# Reading the interface between a minibinder and a Nudix hydrolase domain

The target is a bacterial protein containing a Nudix hydrolase domain. Its binding site combines an N-terminal helix, where nonpolar side chains lie among arginines, with a neighboring surface of strands and loops bordered by charged residues.

Target sequence: MVAWRYRAAGRAMRLYARIVRPRTFGVRALVLDPAGRVALVRHHYIDGWYLPGGGVDRGESADAAIRRELIEEVGLRAVTIAGLLGVYHNRGEAKDDHVVVYRCVVDDPAALRAADRREIAEAGWFALDALPDGTSPATRRRIDEHRAGAYGIGRW

The starting binder is a helical protein of 86 residues: SELFREIRRTARRALRKEKDPIGKRFLRHILEERDEEDLEEFIEYFDAEDLKIMYRTFEYDRDVRKLAVLLLEFAERVEEKRRRRR

In silico complex, binder last:
């Protein structure tokens, strides 16, 4: 009988998910097509639209990580990193993340797709003044900063 | 199944990097389930909402994020198997 072990594991998972505050480093991209639209993604398990991105592997540079993530999540291979939008700290909801956002451009917007079928439910191009309902507040702030020509420093 | 093997590989990668005692305990529990059928019984003790919280909390930890998604997928398959037997 292993029920006590399974109950202990359930408690450990709950604590890990809700109480443990990982300190992580992530990257995201504000990717623009020639029409000035931005690429956003929806995930299967989280509500809302977000900038594509993810974690940085050990031994991997942030710029290499964002290129890898753009391929893996949305299938964009020929992306030019045009600059840095900002560096941010997210302390909300059991998080202690540092996030770098790159400003990127792509020539072929037709390549965009939900390339990681396990995690990504939908990917799309959106006009900066017509973002979809449910676009995360942090995503809107990054887009606002881009439109203003501002550099991002501080909170996510 | 391939999903089961991927869960084990991903949990091993996450455990090698994990520094928090609670995280280590959780990951070790997963790896103690060497047979897929044992993991099927084990997954019933995980709340899907807590797995989604783990996915969001660890969004920039590639191994833990992947593990959360794999466990969610595994739980869905177990639930579907039960419905088909009924």
């Amino acid at each position: 009988m292993v029920a006590w072990r399974y109950r202990a594991a359930g408690r450990a998972m709950r604590l890990y998910a809700r109480i443990v505050r990982p300190r992580t480093f992530g990257v995201r991209a504000l990717v623009l097509d020639p029409a000035g639209r931005v690429a956003l993604v929806r995930h299967h398990y989280i509500d809302g639209w977000y900038l594509p991105g993810g974690g940085v592997d050990r031994g991997e540079s942030a710029d290499a990580a964002i290129r890898r993530e753009l391929i893996e999540e949305v299938g964009l291979r020929a992306v030019t990193i045009a600059g840095l939008l900002g560096v941010y700290h997210n302390r909300g909801e059991a998080k202690d993340d540092h996030v770098v956002v790159y400003r990127c451009v792509v020539d072929d917007p037709a390549a965009l797709r939900a390339a990681d079928r396990r995690e990504i439910a939908e990917a799309g191009w959106f006009a900066l003044d017509a973002l979809p309902d449910g676009t995360s507040p942090a995503t809107r702030r990054r887009i606002d900063e881009h439109r203003a020509g501002a550099y991002g420093i501080g909170r996510w | 199944s391939e999903l089961f093997r991927e869960i084990r590989r991903t949990a091993r990668r996450a455990l090698r990097k994990e520094k928090d005692p609670i995280g280590k305990r959780f990951l070790r529990h997963i790896l103690e389930e060497r047979d897929e059928e044992d993991l099927e019984e084990f997954i019933e003790y995980f709340d899907a909402e807590d797995l989604k919280i783990m996915y969001r909390t660890f969004e920039y930890d590639r191994d833990v994020r992947k593990l959360a998604v794999l466990l969610l997928e595994f739980a869905e398959r177990v639930e579907e198997k039960r419905r088909r037997r009924r």

Every structure and every verdict on binding here comes from computation, not from experiment. Each variant makes one swap in the best design so far, called the reference, and is compared with it.

## T57R

Binder T57, in helix 4, hydrogen-bonds to the backbone of target A17 and rests against P22. Would an arginine here be worth keeping? Yes, predicted binding improves.

R57 hydrogen-bonds to the target backbone at A17, V20, E93 and A94, although binder R56 loses its backbone hydrogen bond to target K95. The long side chain probably helps by tying the end of the target's helix to a separate loop. T57R is carried forward in the reference.

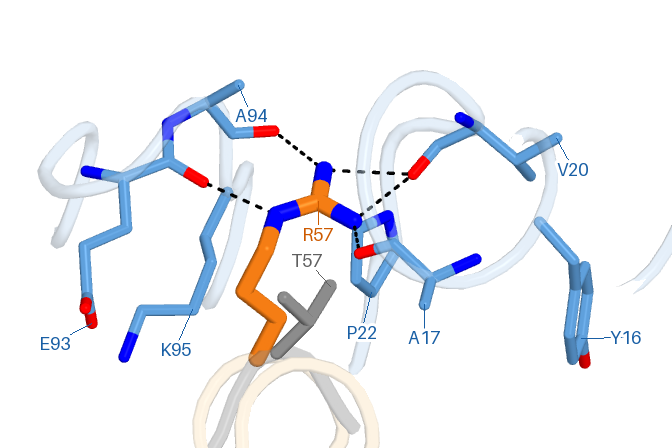
T57R, with the old side chain in gray, the new one in orange and target residues, including A17, V20, E93 and A94, in blue. The close-ups each come from a single predicted structure, whose polar contacts are dashed; the text goes by what most predictions agree on, which may be fewer bonds.

## Y55H

Binder Y55, also in helix 4, touches target H43, Y45 and I46 and hydrogen-bonds to E119. Does histidine make the binder stickier? No, it is predicted to be about equally sticky.

The smaller ring gives up target H43 and Y45 but keeps I46 and the bond to E119. New contacts elsewhere, including binder E76 against target Y45, may offset the loss. The reference keeps tyrosine.

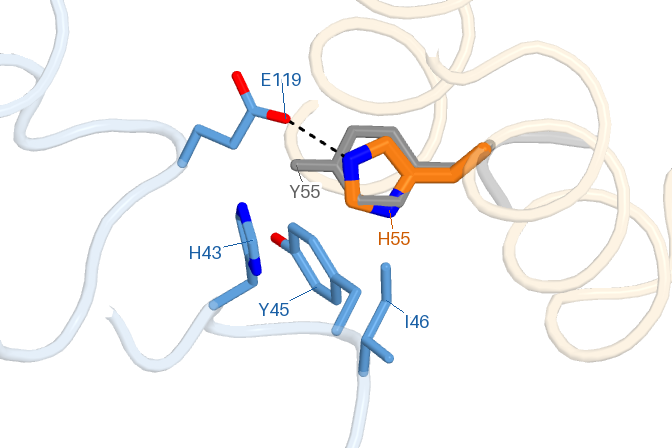
Y55H beside target H43, Y45, I46 and E119.

## V69L

In helix 5, binder V69 sits against target Y45, R118 and E119. Should we expect leucine to boost binding? No, expect essentially no change.

Leucine meets the same target residues, so its extra carbon seems to find nothing new to cover. Valine stays.

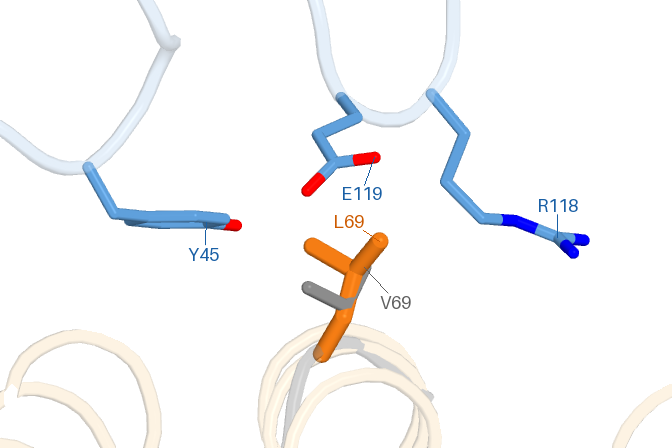
V69L with target Y45, R118 and E119.

## I53L

In the reference, binder I53 of helix 4 leans on target R18. Does a leucine variant bind less or more avidly? About equally avidly, by prediction.

L53 touches target A17 as well as R18, while a few contacts lapse elsewhere, including the salt bridge from binder D50 to target R14. These small shifts may cancel out, and the reference is unchanged.

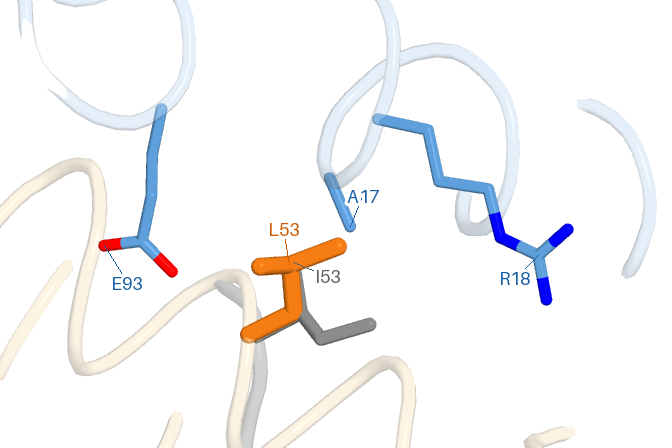
I53L near target A17, R18 and E93.

## R62D

Binder R62, in helix 5, forms salt bridges with target D57, E69 and E72, but lies close to the positive R68. With its charge reversed, would the complex be more or less stable? About equally stable in the model.

Aspartate pairs with target R68 and hydrogen-bonds to the backbone of G55, but now faces like charges in D57 and E69. This mixed patch apparently offers either charge both attraction and repulsion. Arginine remains.

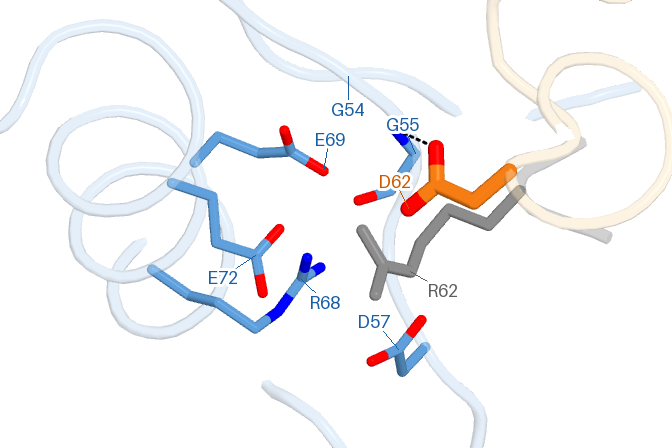
R62D among target G55, D57, R68, E69 and E72.

## F46L

From the loop after helix 3, binder F46 covers target A9, G10 and M13. Is leucine worth adopting? Not especially; computed binding hardly moves.

L46 retains only M13, while binder H29 picks up target R5 and Y6. That may compensate, or the ring's wider reach may simply matter little. The swap is set aside.

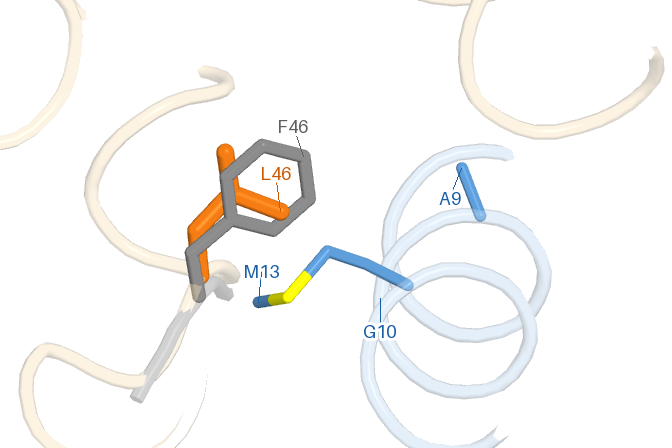
F46L facing target A9, G10 and M13.

## F42M

Binder F42, in helix 3, lies against target Y6 and A9. Does methionine make this binder stickier? Yes, the prediction is for a stickier binder.

M42 has the same partners. Elsewhere, binder H29 gains target A8, while binder I22 loses target A12 and binder E33 loses target Y6. A flexible side chain may fit this helix more comfortably than a rigid ring, but the contacts do not clearly explain the gain. F42M joins T57R in the reference.

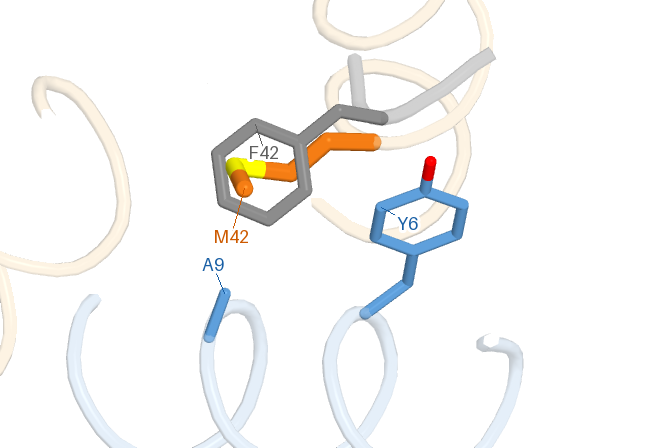
F42M alongside target Y6 and A9.

## D38N

Binder D38, earlier in helix 3, only grazes target Y6. Should we expect a boost from neutral asparagine? No, binding is expected to stay much the same.

Asparagine is just as peripheral, although binder E33 regains contact with target Y6. The charge here probably matters little to the target, and D38 is retained.

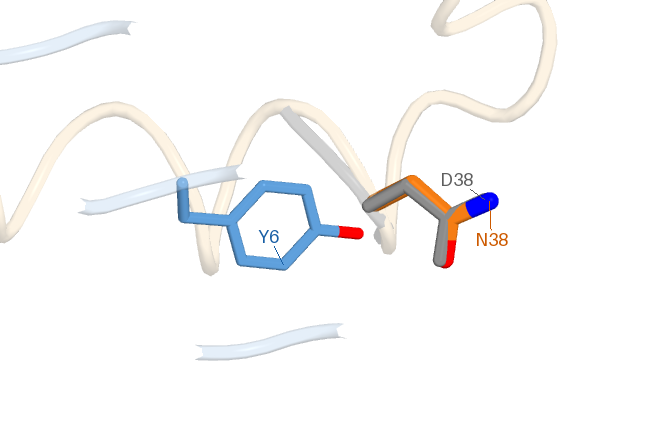
D38N near target Y6.

## D20S

Binder D20 sits in the loop before helix 2 and touches target V20. Would the serine variant hold on less or more avidly? Its modelled avidity is about the same.

Serine preserves the contact, which is unlikely to need a charge, since valine is nonpolar. Binder D50 loses its salt bridge to target R14 and binder I53 parts from target R18, with no evident net cost. The reference stands.

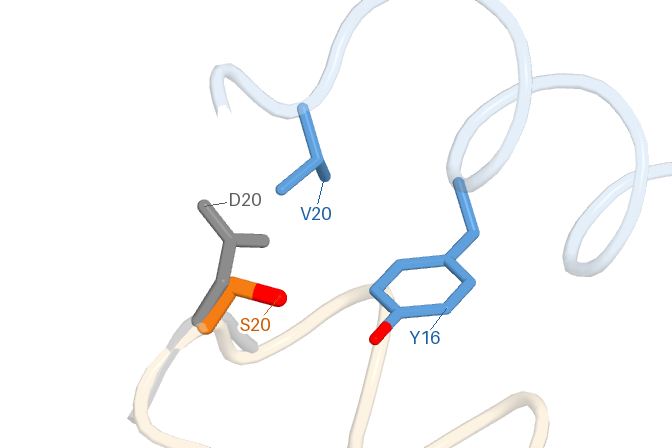
D20S with target Y16 and V20.

## H29M

In helix 2, binder H29 meets target A8 and A9. With methionine in its place, is the complex more or less stable? Predicted stability is about equal.

Methionine touches the same alanines, whose small side chains may leave little extra surface for a greasier partner to bury. Histidine stays.

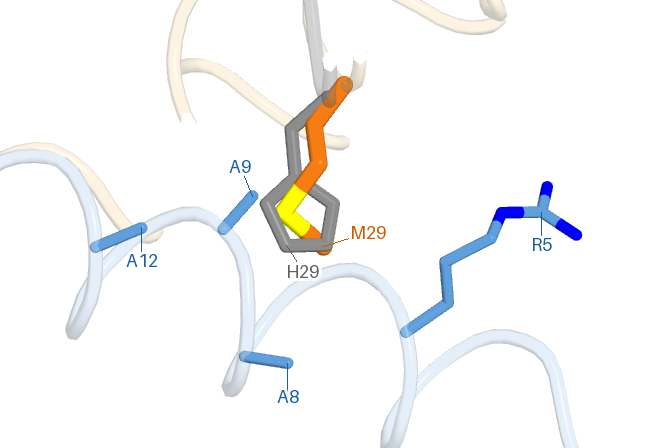
H29M opposite target R5, A8, A9 and A12.

## Y60E

Binder Y60, in the loop between helices 4 and 5, nestles among target F25, G26, G54, G55, D97 and V99 and hydrogen-bonds to R28. Would glutamate be worth keeping? No, predicted binding declines.

E60 makes a salt bridge with target R28 and a backbone hydrogen bond with T24, but loses F25, G54, G55 and V99. The new charge pair apparently cannot replace the broad fit of the ring. The reference keeps Y60.

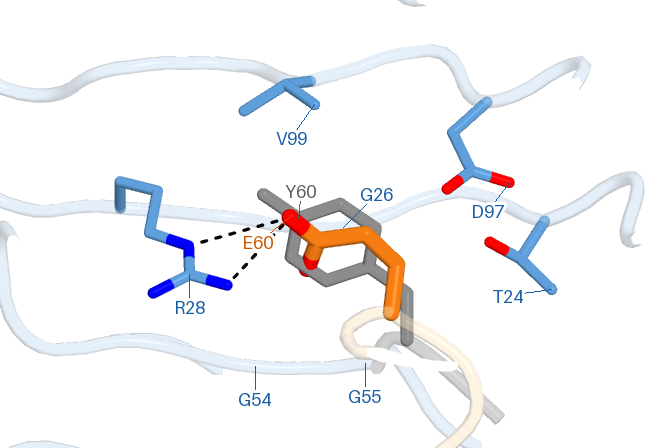
Y60E amid target T24, G26, R28, G54, G55, D97 and V99.

## E76K

Binder E76, in helix 5, hydrogen-bonds to target Y45. Does lysine make the binder stickier? No, it is about as sticky in the model.

K76 has no lasting contact with the target. The lost bond seems to be worth little, as is common at the edge of an interface, where water can substitute. The swap is not adopted.

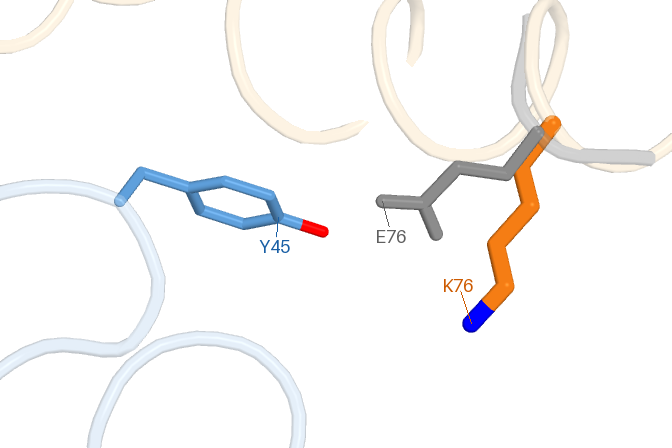
E76K near target Y45.

## I53W

Binder I53 now touches both A17 and R18 of the target. Should we expect a bulky tryptophan to boost binding? No, expect little difference.

W53 keeps target R18 and exchanges A17 for E93, while binder M54 gains target M13. Since leucine is also neutral here, the position appears to accept nonpolar side chains of different sizes without rewarding bulk. Isoleucine remains.

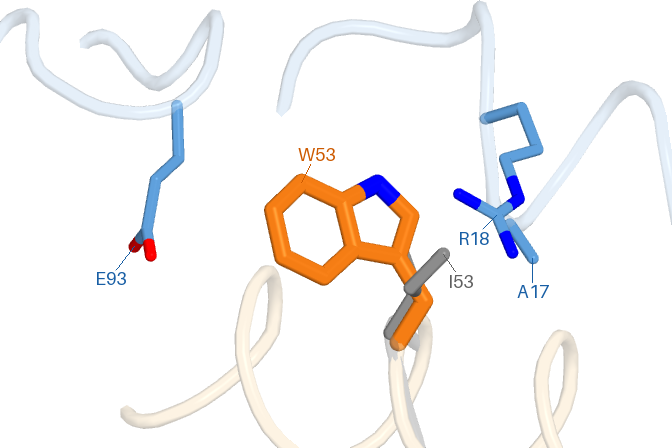
I53W with target A17, R18 and E93.

## Y45W

The binder's own Y45, in helix 3, lies along target Y6 and R7. Does the tryptophan variant bind less or more avidly? About equally avidly, the computation suggests.

The larger ring has the same partners, and binder M54 again reaches target M13. Tyrosine probably covers the useful surface already, and it stays.

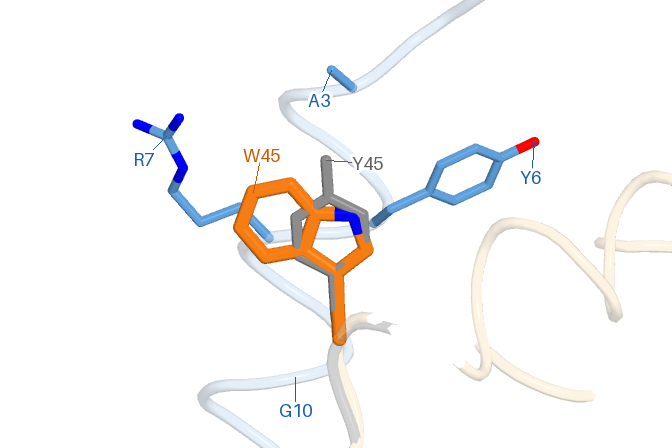
Binder Y45W beside target A3, Y6, R7 and G10.

## D47M

Binder D47, in the loop before helix 4, scarcely reaches target M13. Would methionine leave the complex more or less stable? It is modelled as about equally stable.

M47 likewise only brushes the target, so its nonpolar surface presumably goes unused. The reference is unchanged.

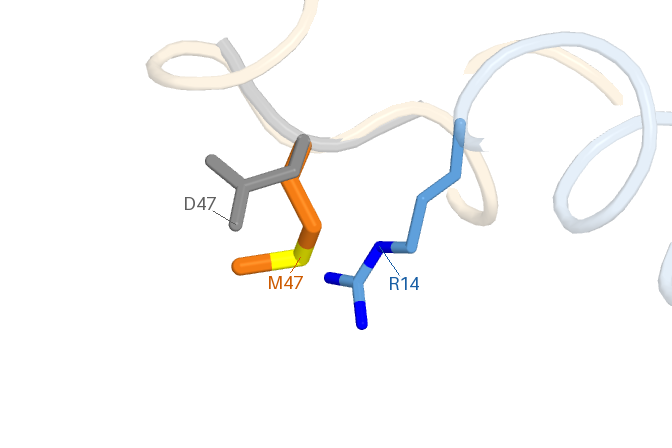
D47M shown with target R14.

## V64Y

Binder V64, in helix 5, rests against target Y16. If tyrosine went in, would it be worth keeping? No, predicted binding falls sharply.

Y64 still touches target Y16 and adds a hydrogen bond to it. However, binder F26 and M54 both lose their hold on that residue, and binder R56 loses target I46. The large ring probably crowds a snug nonpolar cluster, at a cost that new hydrogen bonds here and elsewhere cannot repay. Valine is retained.

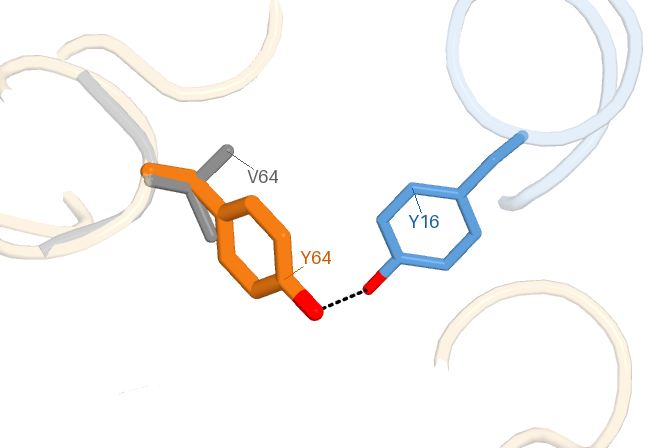
V64Y next to target Y16.

## D50R

Binder D50, in helix 4, touches target M13 and R14 and forms salt bridges with R14 and R18. Does arginine make the binder stickier? No, it is predicted to be less sticky.

R50 still touches M13 and R14, but the salt bridges vanish and several other contacts shift. The likely cause is a positive side chain replacing a negative one beside the target's arginines. Unlike the mixed patch facing binder R62, this one offers no compensating charge partner. D50 stays.

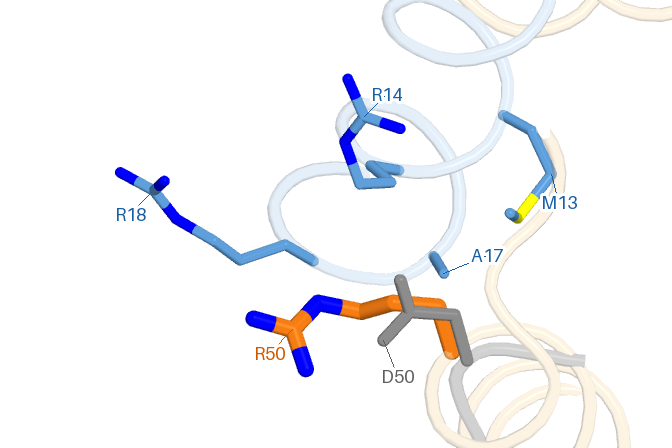
D50R facing target M13, R14, A17 and R18.

## T57R+F42M

The best design overall is T57R+F42M, which is predicted to bind far better than the starting binder, with a confidently modelled interface.

Its sequence: SELFREIRRTARRALRKEKDPIGKRFLRHILEERDEEDLEEMIEYFDAEDLKIMYRRFEYDRDVRKLAVLLLEFAERVEEKRRRRR

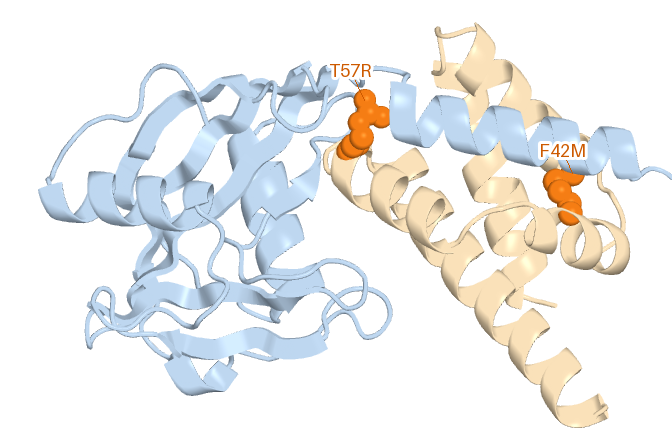
The whole complex, with the target in pale blue, the binder in pale orange and the side chains of T57R+F42M as orange spheres.

## What this target wants from a binder

The predictions favor a binder that holds the target's N-terminal helix and the adjoining strands and loops together. Arginine at binder position 57 links these regions through hydrogen bonds to the target backbone. Methionine is preferred to phenylalanine at position 42, against target Y6 and A9, although the reason is uncertain.

They also favor an acidic side chain at binder position 50, facing target R14 and R18, and tyrosine at position 60, spread across the strands around target R28. Position 64 suits a small nonpolar residue that leaves room for binder F26 and M54 around target Y16.

Binder positions 20, 29, 38, 45, 46, 47, 53, 55, 62, 69 and 76 tolerate the swaps tried, with no predicted benefit. The changes to avoid, on these predictions, are a positive charge at position 50, an acid in place of the ring at 60 and, above all, a bulky side chain at 64, even one that brings a new hydrogen bond.